User: The target is a lipoprotein from Spiroplasma: MKKILSILGTINLLWISTTSLVSCHDSNTFTEKTNDVGEWKGVSLPLNYFIKNNDNKYYAISHLQQNNWIINLFYNDNNLNKLVLEPNYKVWQWKLDTIPNLPKINKQGNIVLE

The starting nanobody, numbered sequentially: QVQLQESGGGLVQAGGSLRLSCAASGGTISHLYLAWFRQAPGKAREFAAGISLNGGNTDYEDSVKGRFTISRDNAKNTMYLQMNSLKPEDTAVYYCAALKIWQDGWGRPLENYDYWGKGTQVTVSS

Modelled complex:
């Protein structure tokens, strides 16, 4: 069982000692497929994508936390703490060279335009 | 690794103004949520103001709203805090801080921040 801290830079990944998604994790090695919304490109990524790739792009990731969808925003460069994805994460990549705002999401955890 | 350094602190009379600067080195601030925290004598370090990556969203603690203005100049790799109508209660060490992964509501808790400056003293005399 793995213990994965998906967000804080000071306490991440050092505690990946067990698999919390043993059977479901192995059947699904990519994040859920998402659709494009505005300038957010829907992507499906390998769960270790941000461990292995620093592509200098902005990402928005939504996931369920205590029955509420939350969304976060980050830039994927060499300063990003190691982040391991889960199959139920929804991921978008910013298409433009501009700096995005944190997008809003609906009750299904999908980006909506303002 | 981004390194942050505050400047612009000092002694000022009540009702006066100061502008704090937070210069970054070792990386760009363009990708970071930025904030000012302050620590008054004998108190915990507390959120004062925050600003989103592109500057489009700002957040202020109630006690500073209307008096403090946070801003950023990504081209100069610098964040600012304009402090007007200063009060003795604003006396504190002011810290700049940066957050790599931004989520709504994450700008206020100090434990979420990845980078910290060393602080600059602001003293407001009556």
């Amino acid at each position: 069982m793995k213990k994965i801290l998906s967000i804080l830079g000071t306490i991440n990944l050092l505690w990946i000692s067990t698999t919390s998604l043993v059977s479901c994790h192995d059947s699904n090695t990519f994040t859920e497929k998402t659709n494009d919304v505005g300038e957010w490109k829907g992507v499906s990524l390998p769960l270790n994508y941000f461990i292995k790739n620093n592509d200098n792009k902005y990402y928005a990731i939504s996931h369920l936390q205590q029955n509420n969808w939350i969304i976060n925003l980050f830039y994927n460069d060499n300063n990003l703490n190691k982040l391991v994805l889960e199959p139920n994460y929804k991921v978008w990549q910013w298409k433009l060279d501009t700096i995005p705002n944190l997008p809003k999401i609906n009750k299904q955890g999908n980006i909506v335009l303002e | 690794q981004v390194q942050l350094q505050e400047s612009g602190g000092g002694l000022v009379q009540a009702g006066g103004s100061l502008r704090l600067s937070c210069a970054a080195s070792g990386g760009t601030i363009s990708h970071l949520y930025l904030a000012w925290f302050r620590q008054a004598p004998g108190k915990a370090r507390e959120f004062a103001a925050g600003i989103s990556l592109n500057g489009g969203n700002t957040d202020y603690e109630d006690s500073v709203k209307g008096r403090f203005t946070i801003s950023r100049d990504n081209a100069k790799n610098t964040m600012y805090l304009q402090m007007n109508s200063l009060k003795p209660e604003d006396t504190a060490v002011y810290y700049c801080a940066a957050l790599k992964i931004w989520q709504d509501g994450w700008g206020r808790p100090l434990e979420n921040y990845d980078y910290w400056g060393k602080g600059t003293q602001v003293t407001v005399s009556s």

All structures and outcomes here are computed predictions, untested by experiment.

What happens with Lys100Arg and Asp104Glu in the nanobody's CDR3?

Model: Predicted affinity is about the same, so the parent sequence stays. Arg100 keeps lysine's hydrogen bond to the backbone of target Asn79 but loses the one to target Asn81. Glu104, like aspartate, only grazes target Ile71 and Leu102. Both substitutions preserve charge, which may explain the tolerance.

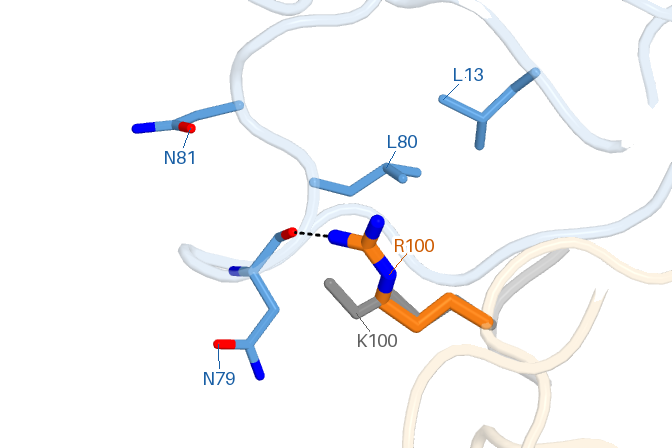
Lys100Arg near target Asn79 and Asn81, with the old side chain gray, the new one orange and target residues blue. In every panel, a dashed line is a polar contact in that particular model; some don't hold up in repeat predictions, and the text doesn't count them.

User: What about Ser30Val in CDR1 with Asp104Gln?

Model: There is no real change in predicted affinity, and neither is kept. Val30 rests against target Ile99, which serine only brushed, while Gln104 stays peripheral. That hydrophobic gain may be offset elsewhere, as binder Leu53 leaves target Tyr58 and binder Gln103 leaves target Ile70.

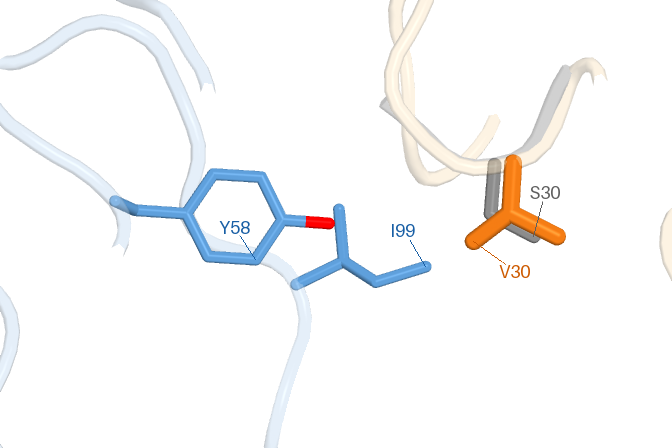
Ser30Val beside target Tyr58 and Ile99.

User: And Tyr113Asn with Tyr115Gly, at the end of CDR3?

Model: Predicted affinity falls sharply, and the mutant cannot be placed reliably on the target. Tyr113 had no persistent target contact and Tyr115 only skimmed target Asn79, so lost contacts explain little. These rings may instead support the shape of CDR3.

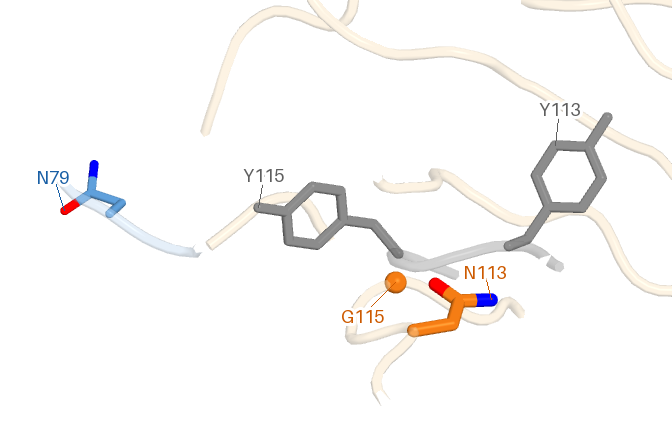
Tyr113Asn and Tyr115Gly, shown with target Asn79.

User: How does Asp104Tyr with Asp114Asn fare?

Model: This mutant is predicted to bind more weakly. Tyr104 lies against target Leu102 and hydrogen-bonds to its backbone, where aspartate hardly reached. Position 114 has no stable target contact before or after. The added contacts do not explain the decline, and either substitution could be responsible.

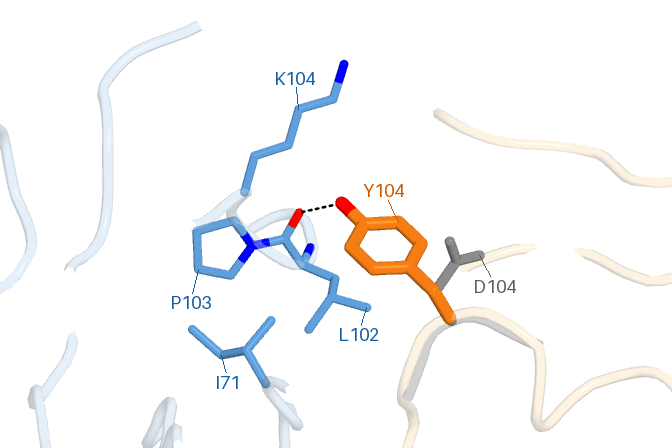
Asp104Tyr near target Ile71 and Leu102.

User: What do Ile101Phe and Tyr115Phe do?

Model: They bring a large fall in predicted affinity. Binder Ile101 nestles among target Ile7, Asn72, Phe74 and Leu80. Phenylalanine keeps Phe74 and Leu80 but trades the others for target Ile11, while Phe115 loses tyrosine's faint contact with target Asn79. The hydrogen bond to target Asn101 also passes from binder Asn54 to Asn57. The ring at 101 may fit poorly, though its effect is not isolated.

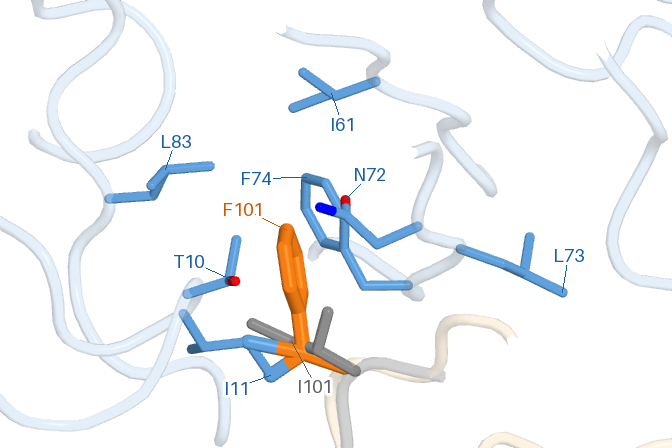
Ile101Phe among target Ile11, Asn72 and Phe74.

User: What about His31Tyr in CDR1 with Ile101Gln?

Model: Much weaker binding is predicted, with no dependable binding geometry. In the parent sequence, His31 hydrogen-bonds to target Tyr58 and sits against both it and target Tyr75. Tyrosine may be too long there, and glutamine brings a polar amide to Ile101's largely hydrophobic site.

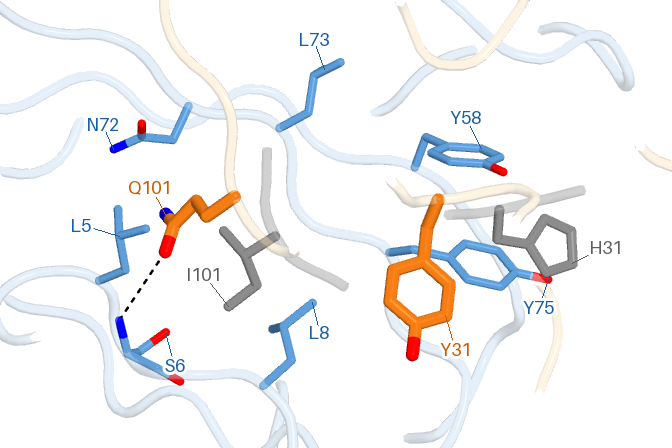
His31Tyr and Ile101Gln with target Tyr58, Asn72 and Tyr75.

User: And Asn57Tyr in CDR2 with Ile101Thr?

Model: Predicted affinity falls a long way. Thr101 still meets target Asn72 and Phe74 but no longer Ile7 or Leu80, and Tyr57 loses asparagine's slight touch on target Asn101. Threonine's hydroxyl may be unwelcome beside the phenylalanine ring, although Tyr57 could also contribute.

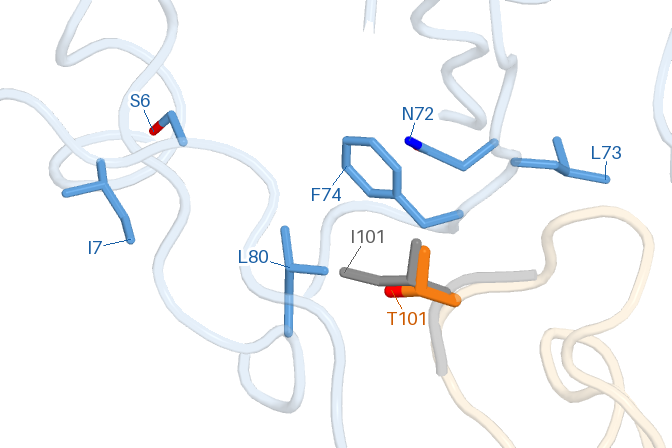
Ile101Thr near target Ile7, Asn72, Phe74 and Leu80.

User: What follows from Trp102Ile and Asn112Trp in CDR3?

Model: Predicted affinity falls. Ile102 retains the main-chain hydrogen bond with target Leu73, which needs no particular side chain. It now leans on that leucine rather than target Leu102, and binder Leu53 loses its own contact with Leu73. Trp112 just reaches target Leu5, where asparagine had no steady partner. The large ring may fill position 102 better.

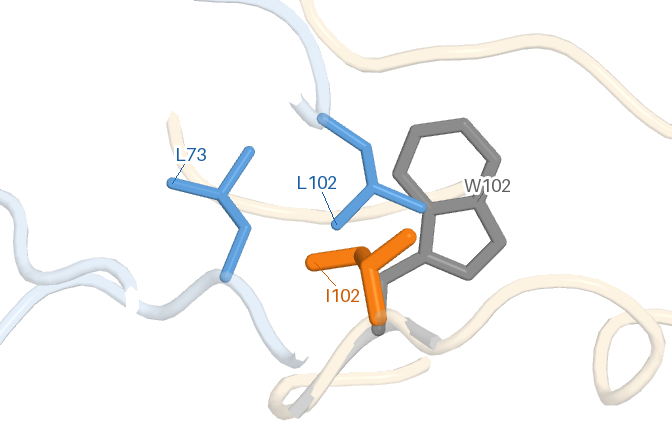
Trp102Ile beside target Leu73 and Leu102.

User: How about His31Phe with Asp114Ser?

Model: The mutant is predicted to bind far more weakly, and its placement is uncertain. Phenylalanine is aromatic but cannot make histidine's hydrogen bond to target Tyr58. That is a plausible cause, though removing the charge of Asp114, which has no steady target contact, might matter too.

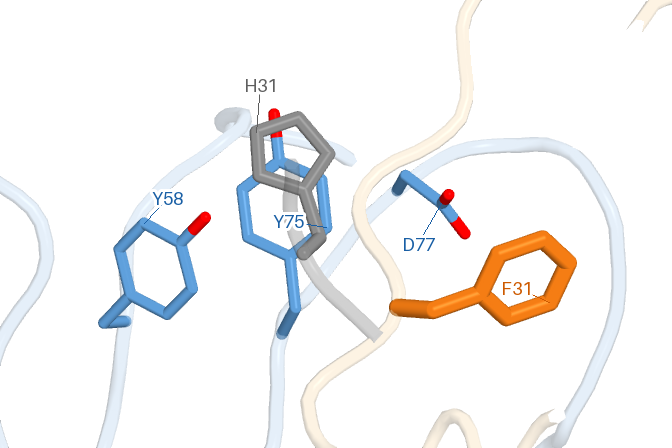
His31Phe near target Tyr58, Tyr75 and Asp77.

User: And Ser30Ile with His31Leu?

Model: Predicted affinity falls steeply, and no trustworthy complex emerges. Ser30 was marginal to the interface, and the similar valine was tolerated in another pairing. Suspicion therefore rests more on Leu31, which offers the target's tyrosines neither a ring nor a polar group.

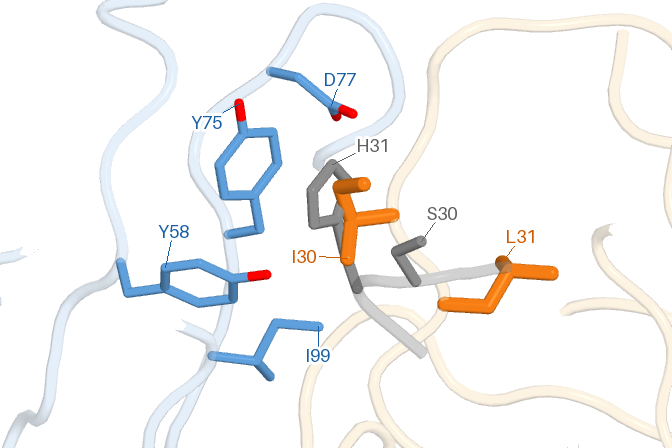
Ser30Ile and His31Leu laid onto the parent sequence's pose, with target Tyr58, Tyr75 and Ile99.

User: What about Leu53Phe in CDR2 with Ile101Val?

Model: Predicted affinity holds about level, so the parent sequence stays. Phe53 keeps leucine's contacts with target Tyr58 and Leu73 and exchanges target Ile99 for Phe74. Val101 touches target Asn72 and Phe74 but loses Ile7 and Leu80, just as threonine did. Valine may be acceptable because it remains nonpolar and beta-branched, or Phe53 may compensate.

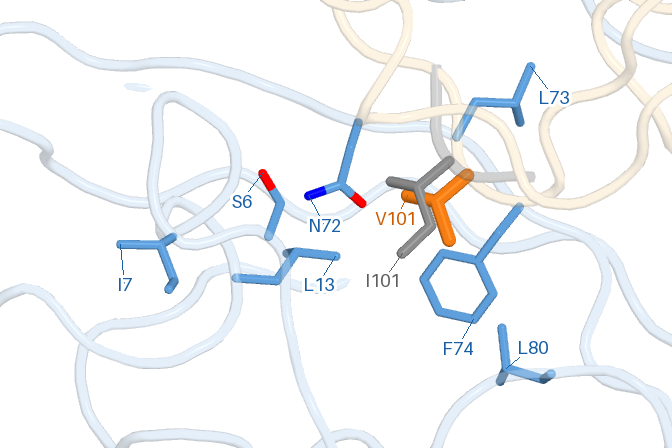
Ile101Val near target Ile7, Asn72, Phe74 and Leu80.

User: What happens with His31Arg and Lys100Arg?

Model: Binding is predicted to be much weaker. Arg31 hydrogen-bonds to target Tyr75 and forms a salt bridge with target Asp77, but both it and binder Leu53 lose target Tyr58. Arg100 again keeps only its bond to the backbone of target Asn79. Since that was tolerated earlier, Arg31 is the likelier cause, suggesting that a salt bridge cannot replace histidine's fit against Tyr58.

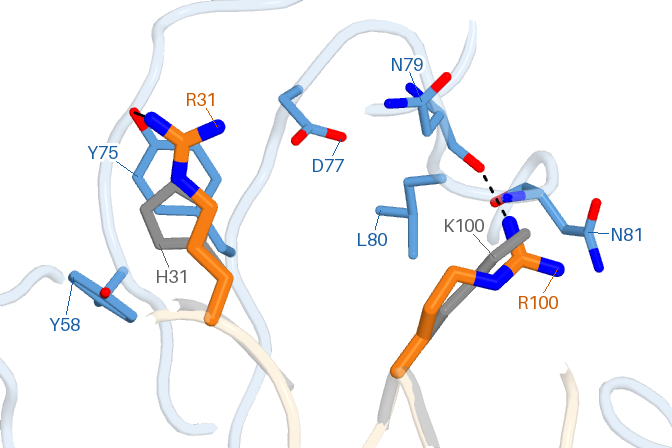
His31Arg and Lys100Arg with target Tyr58, Tyr75, Asp77 and Asn79.

User: And Leu53Pro with Gln103Arg?

Model: Predicted affinity is essentially unchanged, and neither is carried forward. Pro53 gives up target Tyr58 and Leu73 and only brushes Ile99, while binder Trp102 gains contact with target Leu73. Arg103 keeps glutamine's contacts with target Ile70 and Asn72 and adds hydrogen bonds to target Gln65 and Asn72. Gains and losses may cancel.

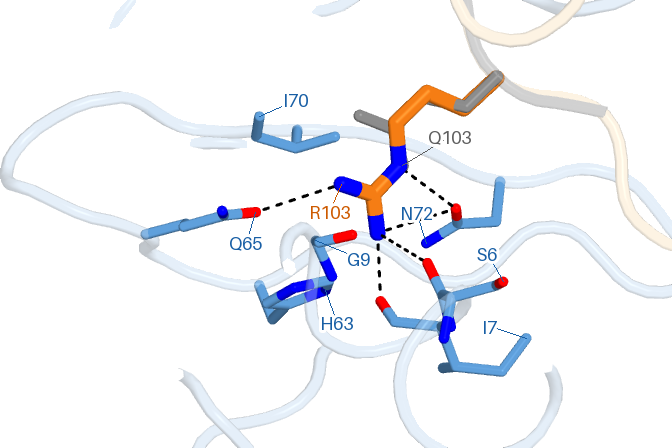
Gln103Arg near target Gln65, Ile70 and Asn72.

User: How does His31Phe do alongside Asn112Val?

Model: Predicted affinity falls heavily, with no reliable docking arrangement. Asn112 had no lasting target contact to lose. Phe31 has now fared this way with different partners, which points toward the loss of histidine and its bond to target Tyr58.

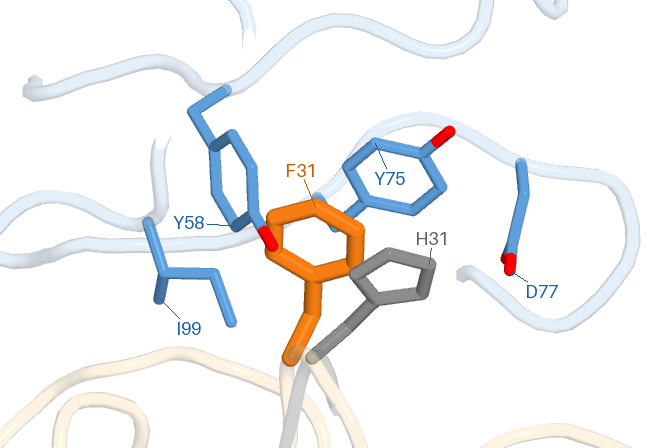
His31Phe laid onto the parent sequence's pose, beside target Tyr58 and Tyr75.

User: What about Ile101Leu with Glu111Asp in CDR3?

Model: Far weaker binding is predicted. Leu101 keeps target Asn72 and Phe74 but loses Ile7 and Leu80, while Asp111 newly grazes target Met1 and Lys3. Valine lost the same contacts in a mutant that held level, so contacts alone do not explain this. Leucine's different branching may matter, or Asp111 may disturb the loop.

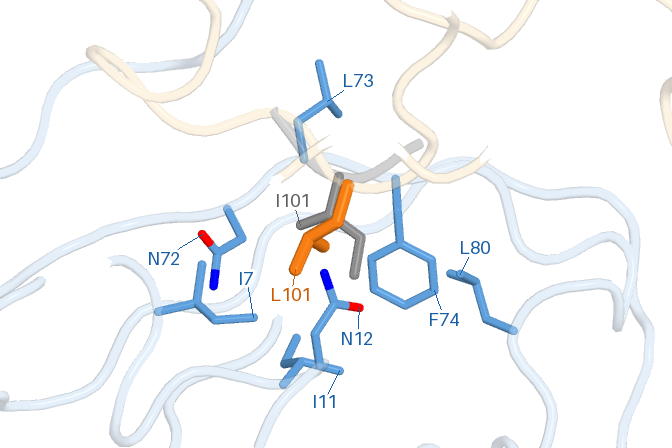
Ile101Leu among target Ile7, Asn72, Phe74 and Leu80.

User: And Asn57Leu with Asp114Val?

Model: There is a large fall in predicted affinity. Leu57 meets target Asn101 more fully than asparagine did, binder Ser52 gains a hydrogen bond to that residue, and position 114 still has no stable partner. These contacts do not account for the fall. Every mutant replacing Asp114 has declined, hinting at an indirect role, though none changes it alone.

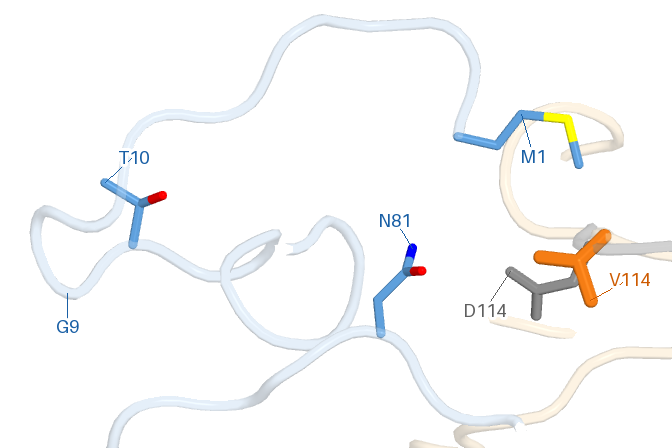
Asp114Val shown with target Thr10 and Asn81.

User: What do Leu53Pro and Gln103Ser do together?

Model: Predicted affinity rises, and this mutant becomes the parent sequence. Ser103 gives up target Ile70, stays against Asn72 and hydrogen-bonds to the backbone of target Ile71. Pro53 again sheds leucine's contacts, only skimming target Ile99. The nanobody shifts, with its Trp102 gaining target Leu73 and its Trp106 gaining target Asn72.

The earlier Pro53 mutant differed only in having Arg103, so serine is favored over arginine in this background. Its short side chain may let CDR3 settle closer to the target strand.

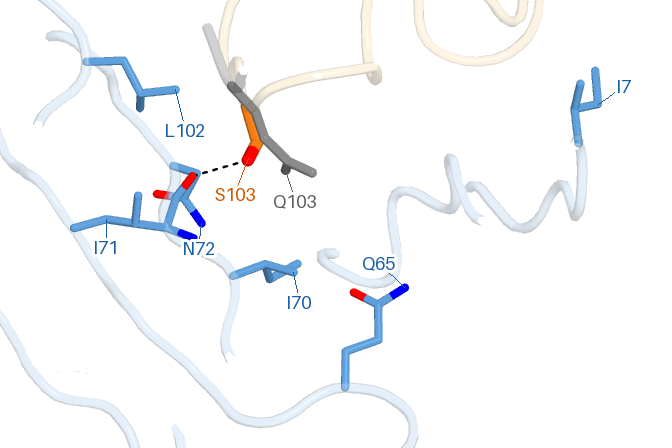
Gln103Ser near target Ile70, Ile71 and Asn72.

User: From there, what about Gly56Asn in CDR2 with Pro109Asn in CDR3?

Model: This mutant is predicted to bind more tightly, and both substitutions are kept. Asn56 hydrogen-bonds to target Asn101, where glycine had no steady contact. Asn109 gives up proline's contact with target Leu5 and lightly touches target Ile7 and Thr10. Binder Asn54 and Asn112 gain hydrogen bonds to the backbones of target Pro100 and Thr10, respectively. The new amide at 56 or a more pliable CDR3 could be responsible.

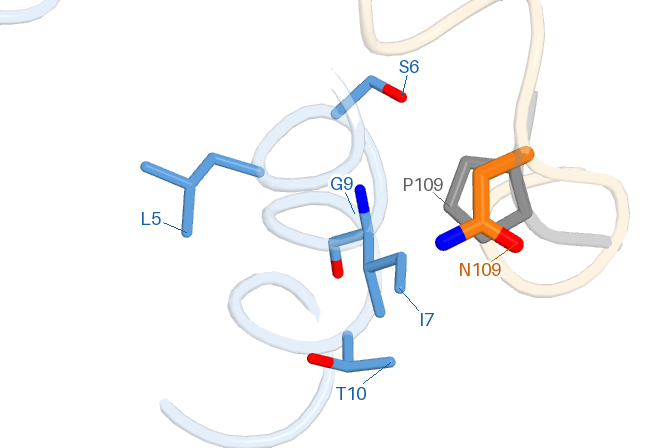
Pro109Asn near target Leu5, Ile7 and Thr10.

User: Which design is best overall?

Model: The one carrying Leu53Pro, Gly56Asn, Gln103Ser and Pro109Asn. It is predicted to bind far more tightly than the starting nanobody, with a confidently modelled interface.

Its sequence is: QVQLQESGGGLVQAGGSLRLSCAASGGTISHLYLAWFRQAPGKAREFAAGISPNGNNTDYEDSVKGRFTISRDNAKNTMYLQMNSLKPEDTAVYYCAALKIWSDGWGRNLENYDYWGKGTQVTVSS

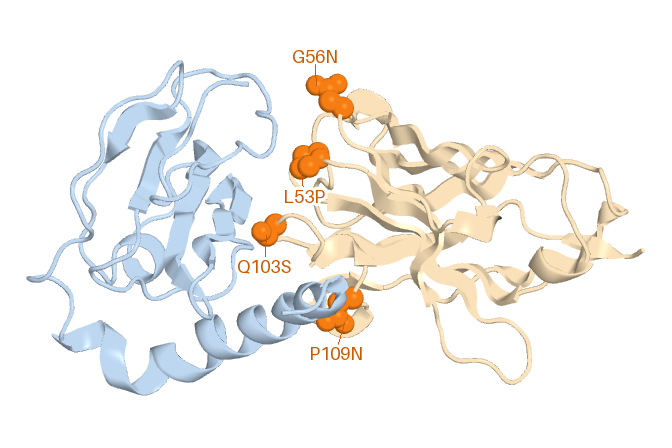
The final complex, with the target pale blue, the binder pale orange and side chains that differ from the start as orange spheres.

User: What does this target want from a binder?

Model: The predictions favor a CDR3 lying along the target strand from Ile70 to Tyr75. That means isoleucine at binder position 101 against target Asn72, Phe74 and Leu80, with valine possibly tolerated. Binder Trp102 pairs its backbone with target Leu73 and covers target Leu102, and a small serine at 103, alongside Pro53, reaches the backbone of target Ile71. Binder Trp106 bridges target Ile70 and the helix at Gly9 and Asn12.

Around that core, the favored side chains are polar. Binder His31 engages target Tyr58 and Tyr75, and binder Asn54 and Asn56 bond to the target loop from Ile99 to Asn101. Binder Lys100 holds target Asn79 and Asn81, while binder Asn112 and Asp114 end up bonding to target Thr10 and Asn81, respectively.

Since substitutions came in pairs, individual blame is uncertain. Still, the predictions argue against replacing the binder's His31 or Asp114, putting polar, aromatic or differently branched residues at 101, or stripping the rings from 113 and 115 together. Extra contacts alone do not reliably raise predicted affinity.